The target was a nucleotidyltransferase domain-containing protein from a Planctomycetota bacterium.

Target sequence: MNPDPASLEIARSFVRRAASDVRVVEGYLFGSRARGAATEESDFDILLVSPDFEGVKPHKRPVPLFRHWDYSVSGLDLLCFTPEEFSRSRGMLSIVADVLPTAVPLHP

Starting nanobody, numbered sequentially along the chain: DVQLVESGGGLVQPGGSLRLSCAYSGSKYSIDGVDWYRQAPGKERELVAGIYDYRDGVADSTNYADSVKGRFTISRDSAKNTVYLQMNSLKPEDTAVYYCNALEGYGFATYQYWGQGTQVTVSS

All structures and outcomes here were predicted by computer and judged at the binding interface, not measured.

The first design changed the binder by I51T, and its predicted hold on the target tightened. Neither residue at this CDR2 position made steady contact with the target, and nearby binder D56 stopped packing against target K57, so the contacts did not explain the gain. This design became the incumbent, the best so far and the base for further mutations.

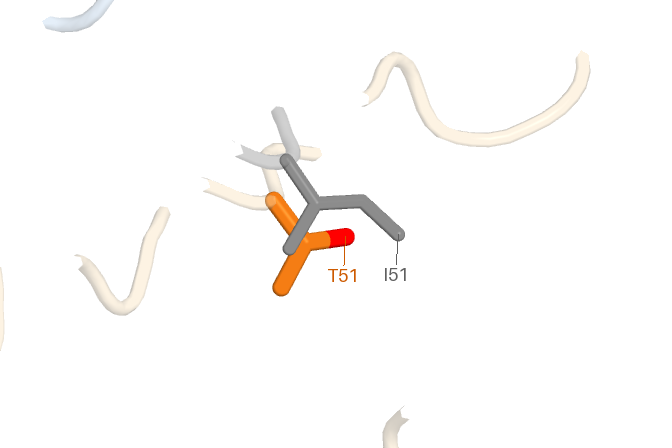
I51T, with no target residue close enough to draw; close-ups show the old side chain in gray, the new one in orange and target residues in blue. These views use one predicted model apiece and draw its polar contacts as dashes; the text counts only contacts that most of the models share.

The Y52G variant was predicted to bind less strongly than the incumbent. The CDR2 tyrosine had rested against target V63 and P64, whereas glycine only grazed target R67. Binder D35 gained a salt bridge to R67, but that apparently could not make up for uncovering a hydrophobic patch.

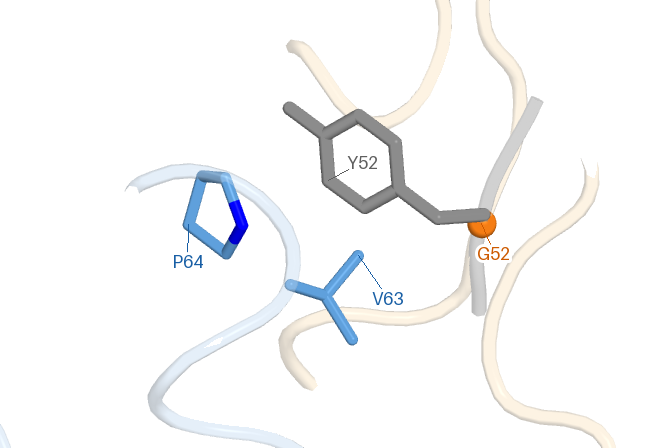
Y52G, with target V63 and P64.

After D53K, predicted binding stayed about level. This CDR2 position lost its salt bridge to target K60 but kept its backbone hydrogen bond to that residue. Even reversing the charge cost little, suggesting that this salt bridge was dispensable. The incumbent kept its aspartate.

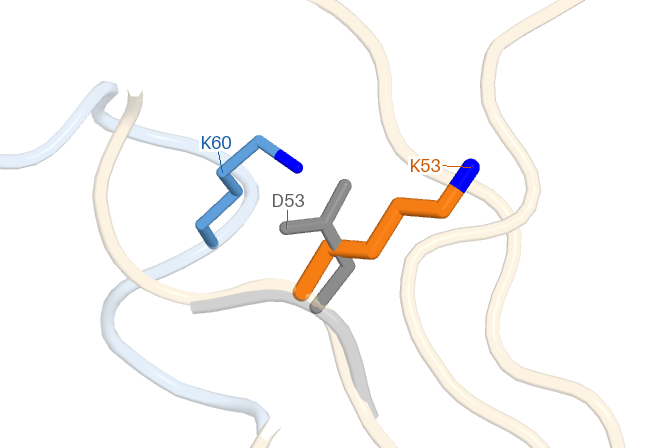
D53K, with target K60.

With G105S, the binder appeared to bind far less tightly in the prediction. The CDR3 glycine had only brushed target H59, and the variant could not be placed reliably on the target. Serine is small, so the loop may have needed either the space or the unusual backbone angles that glycine allows.

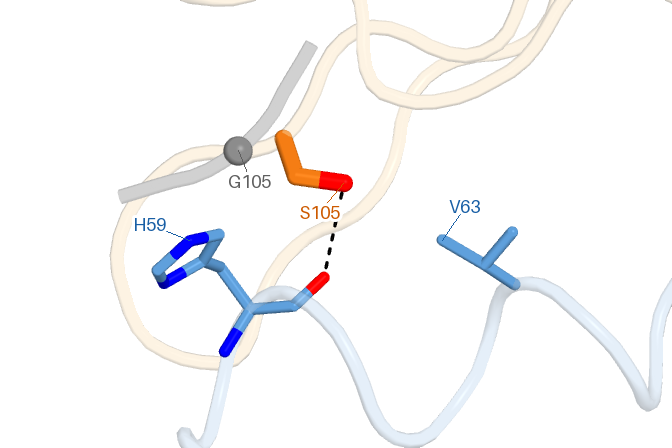
G105S, with target H59 and V63.

With G33R in place, the binder was predicted to fall far short of the incumbent. The CDR1 glycine had sat at the edge of contact with target V63, and arginine yielded no dependable model of the complex. There was probably too little room for a large side chain.

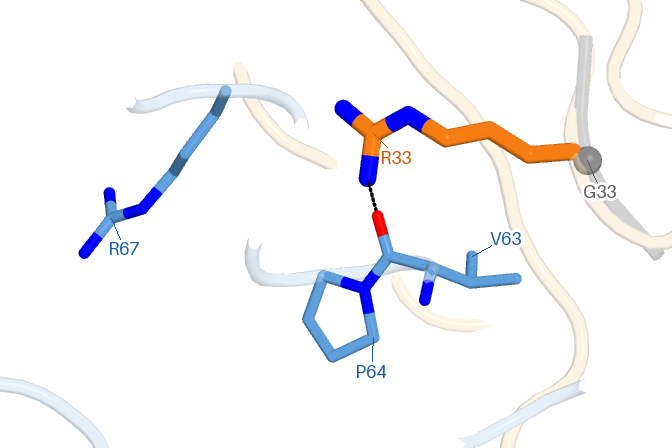
G33R, with target V63, P64 and R67.

The next mutation was G105Y, and the modelled grip became much looser. Where glycine had lightly touched target H59, tyrosine left the binding arrangement uncertain. As with serine, adding a side chain seemed to disturb the fit of CDR3.

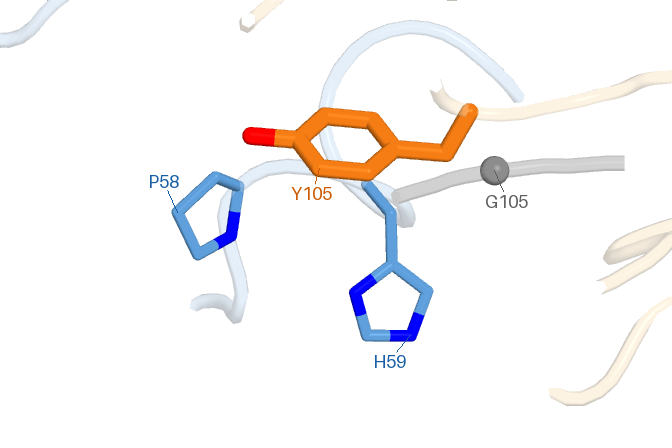
G105Y, with target P58 and H59.

The A109R variant was expected to bind more strongly than the incumbent. The CDR3 alanine had hardly reached target H59, while arginine lay against L79 on a target strand. Its long hydrocarbon stem plausibly covered nonpolar surface that alanine could not reach. The new incumbent carried I51T and A109R.

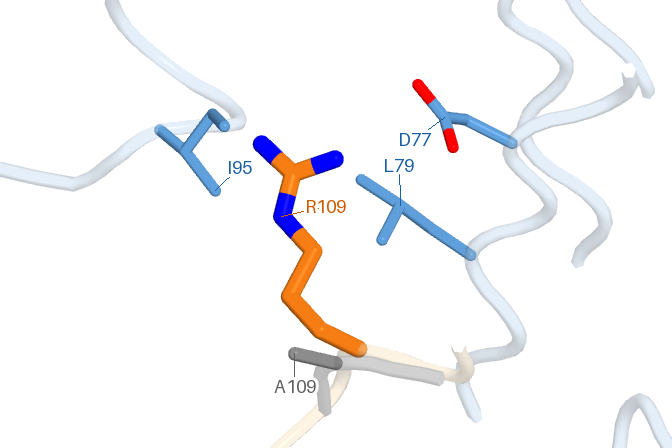
A109R, with target D77, L79 and I95.

Q112S lowered predicted binding. The CDR3 glutamine had packed against target F66 and Y71, while hydrogen bonding to Y71 and to the backbone of target L76. Serine kept only a faint touch on Y71. Although also polar, it was presumably too short to span these partners.

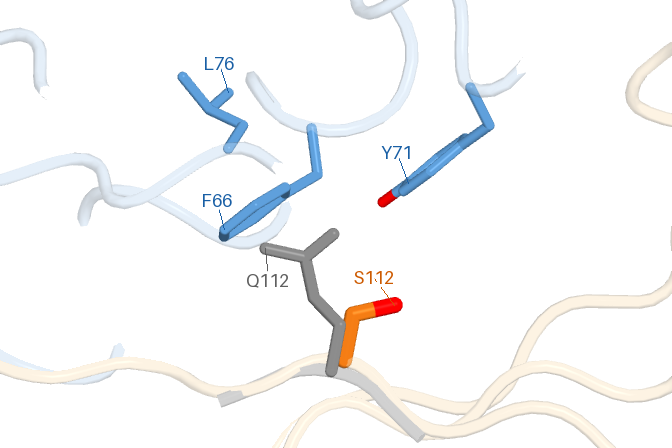
Q112S, with target F66, Y71 and L76.

With Y54F, the modelled binder held the target less tightly. The CDR2 tyrosine had nestled among target V56, K60, R61 and P64, but phenylalanine retained only P64. Binder D32 picked up contact with target V63. The ring seemed to sit differently without its hydroxyl, although no hydrogen bond from that group had been seen.

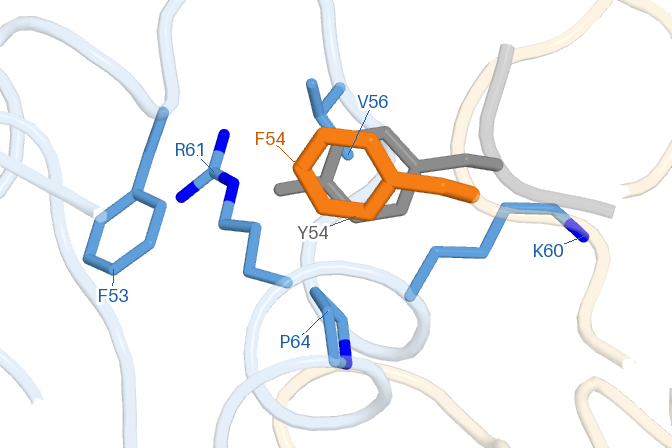
Y54F, with target F53, V56, K60, R61 and P64.

Carrying L103W, the binder underperformed the incumbent in the prediction. Tryptophan met the same target residues as the CDR3 leucine, V63 and F66, but binder Q112 lost its hydrogen bond to the backbone of target L76. The bulky, rigid ring may have nudged neighboring contacts out of place.

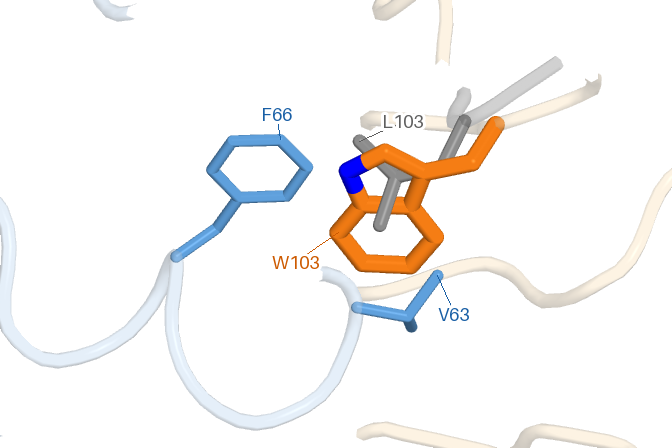
L103W, with target V63 and F66.

Then came G105H, which greatly loosened the predicted hold. Glycine's light contact with target H59 gave way to a complex that could not be modelled with confidence. A polar ring suited this CDR3 position no better than serine or tyrosine had.

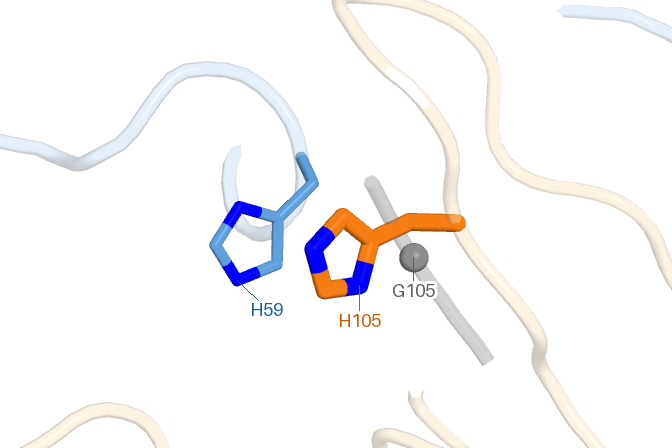
G105H, with target H59.

For D32K, computed binding was far weaker than the incumbent's. The CDR1 aspartate had hydrogen bonded to target H59 and leaned on target K60, and the lysine variant had no trustworthy placement. Losing that bond and bringing a positive charge beside K60 were both plausible causes. The same swap had been tolerated at binder position 53, so the cost of reversing a charge evidently depended on its location.

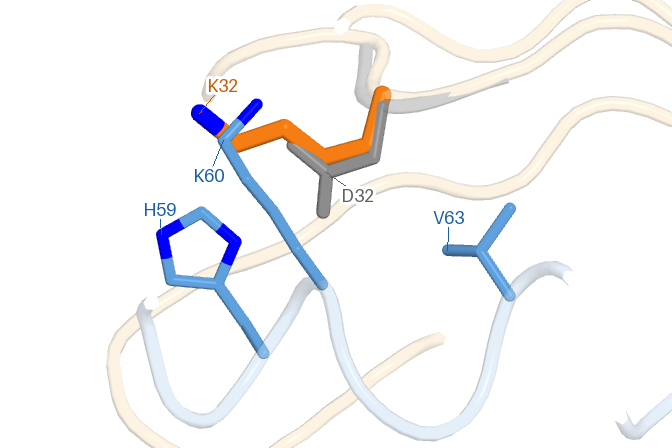
D32K laid onto the earlier design's pose, with target H59, K60 and V63.

L103M raised predicted binding. Like leucine, methionine packed against target V63 and F66, and elsewhere binder D56 regained its packing on target K57. Since leucine, tryptophan and methionine all touched the same residues, shape probably made the difference, with a flexible, unbranched chain settling in best. L103M joined I51T and A109R in the incumbent.

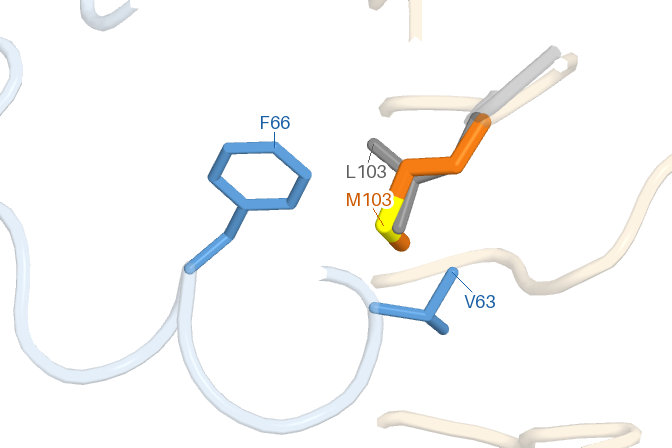
L103M, with target V63 and F66.

With Y54L, the binder appeared to hold on about as tightly in the model. Leucine kept target P64 and exchanged V56, K60 and R61 for V63. Binder D32 gained a salt bridge to target K60, while binder D56 lost its own, along with its packing on target K57. Binder R55 also came away from target V56.

These shifts may have roughly cancelled. Tyrosine's hydroxyl was therefore not essential, and leucine seemed to find an alternative fit that phenylalanine had not. The incumbent was unchanged.

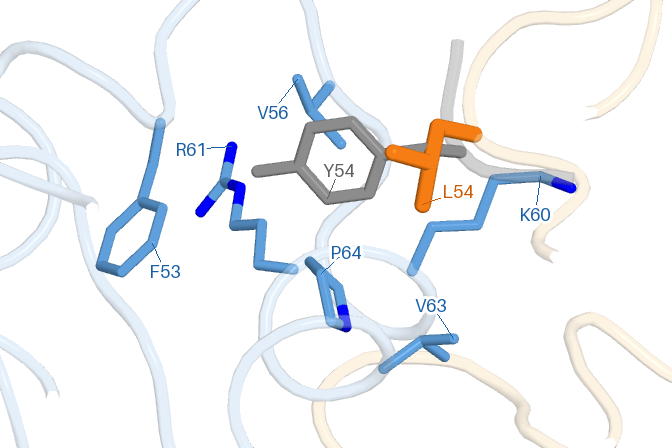
Y54L, with target F53, V56, K60, R61, V63 and P64.

With G33I in place, the binder was predicted to trail the incumbent by a wide margin. Isoleucine packed against target V63, which glycine had only skimmed, and binder D35 formed a salt bridge to target R67. However, binder Y37 lost target Y71, and binder D53 lost both its backbone hydrogen bond and its salt bridge to target K60. As suspected for arginine, the extra bulk probably kept the binder from seating properly.

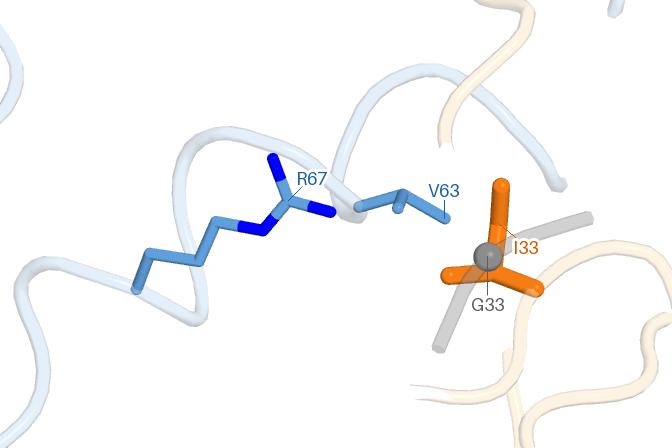
G33I, with target V63 and R67.

The mutation G105V left the predicted hold much looser. No reliable complex emerged once valine replaced the glycine beside target H59. Small, aromatic, polar and branched replacements had all fared similarly, pointing to a need for glycine itself.

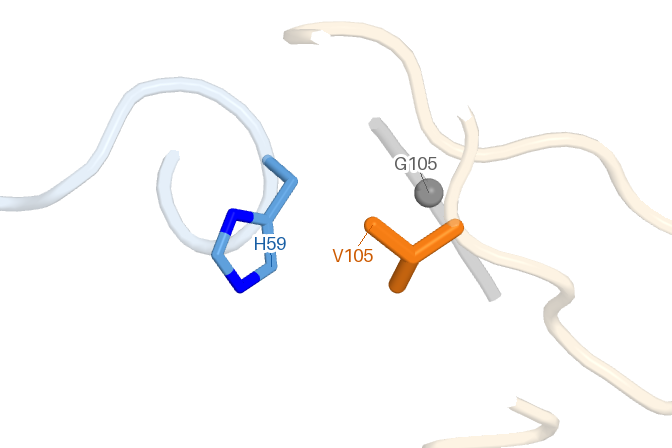
G105V, with target H59.

The best design overall carried I51T, A109R and L103M, and was predicted to bind far better than the starting nanobody, with a confidently modelled interface.

Final sequence: DVQLVESGGGLVQPGGSLRLSCAYSGSKYSIDGVDWYRQAPGKERELVAGTYDYRDGVADSTNYADSVKGRFTISRDSAKNTVYLQMNSLKPEDTAVYYCNAMEGYGFRTYQYWGQGTQVTVSS

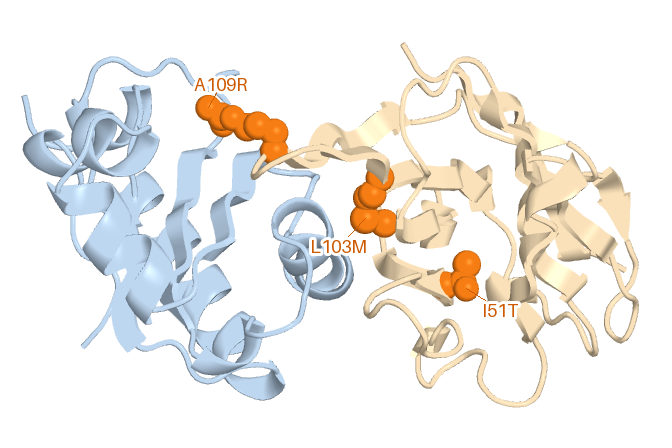
The whole final complex, with the target in pale blue, the binder in pale orange and the side chains that differ from the start as orange spheres.

The predictions favored a binder that covered the target's helical stretch from P58 to R67 and reached the neighboring strands and Y71. On the nonpolar surface around target V63, P64 and F66, they favored tyrosine at binder position 52 and flexible methionine at 103. Position 54 accepted tyrosine or leucine. Beside the target's basic K57 and K60, the final design kept binder D32, D53 and D56. Of the two tested, only D32 proved sensitive to charge reversal.

Along CDR3, the models favored long side chains with polar tips. Binder Q112 linked target F66, Y71 and L76, while binder R109 packed on target L79 and, in the final model, formed a salt bridge with target D77. Other contacts went untested: binder G107 and T110 hydrogen bonded to the backbone of target H59, binder F108 lay against target P58, C80, F81 and E85, and framework residues Y37, W114 and L47 covered target Y71 and R67. Threonine was preferred to isoleucine at binder position 51, for no visible reason.

Above all, the predictions argued against replacing binder G33 or G105, despite their minimal contact with the target, and against lysine at 32. They also disfavored glycine at 52, serine at 112, phenylalanine at 54 and tryptophan at 103.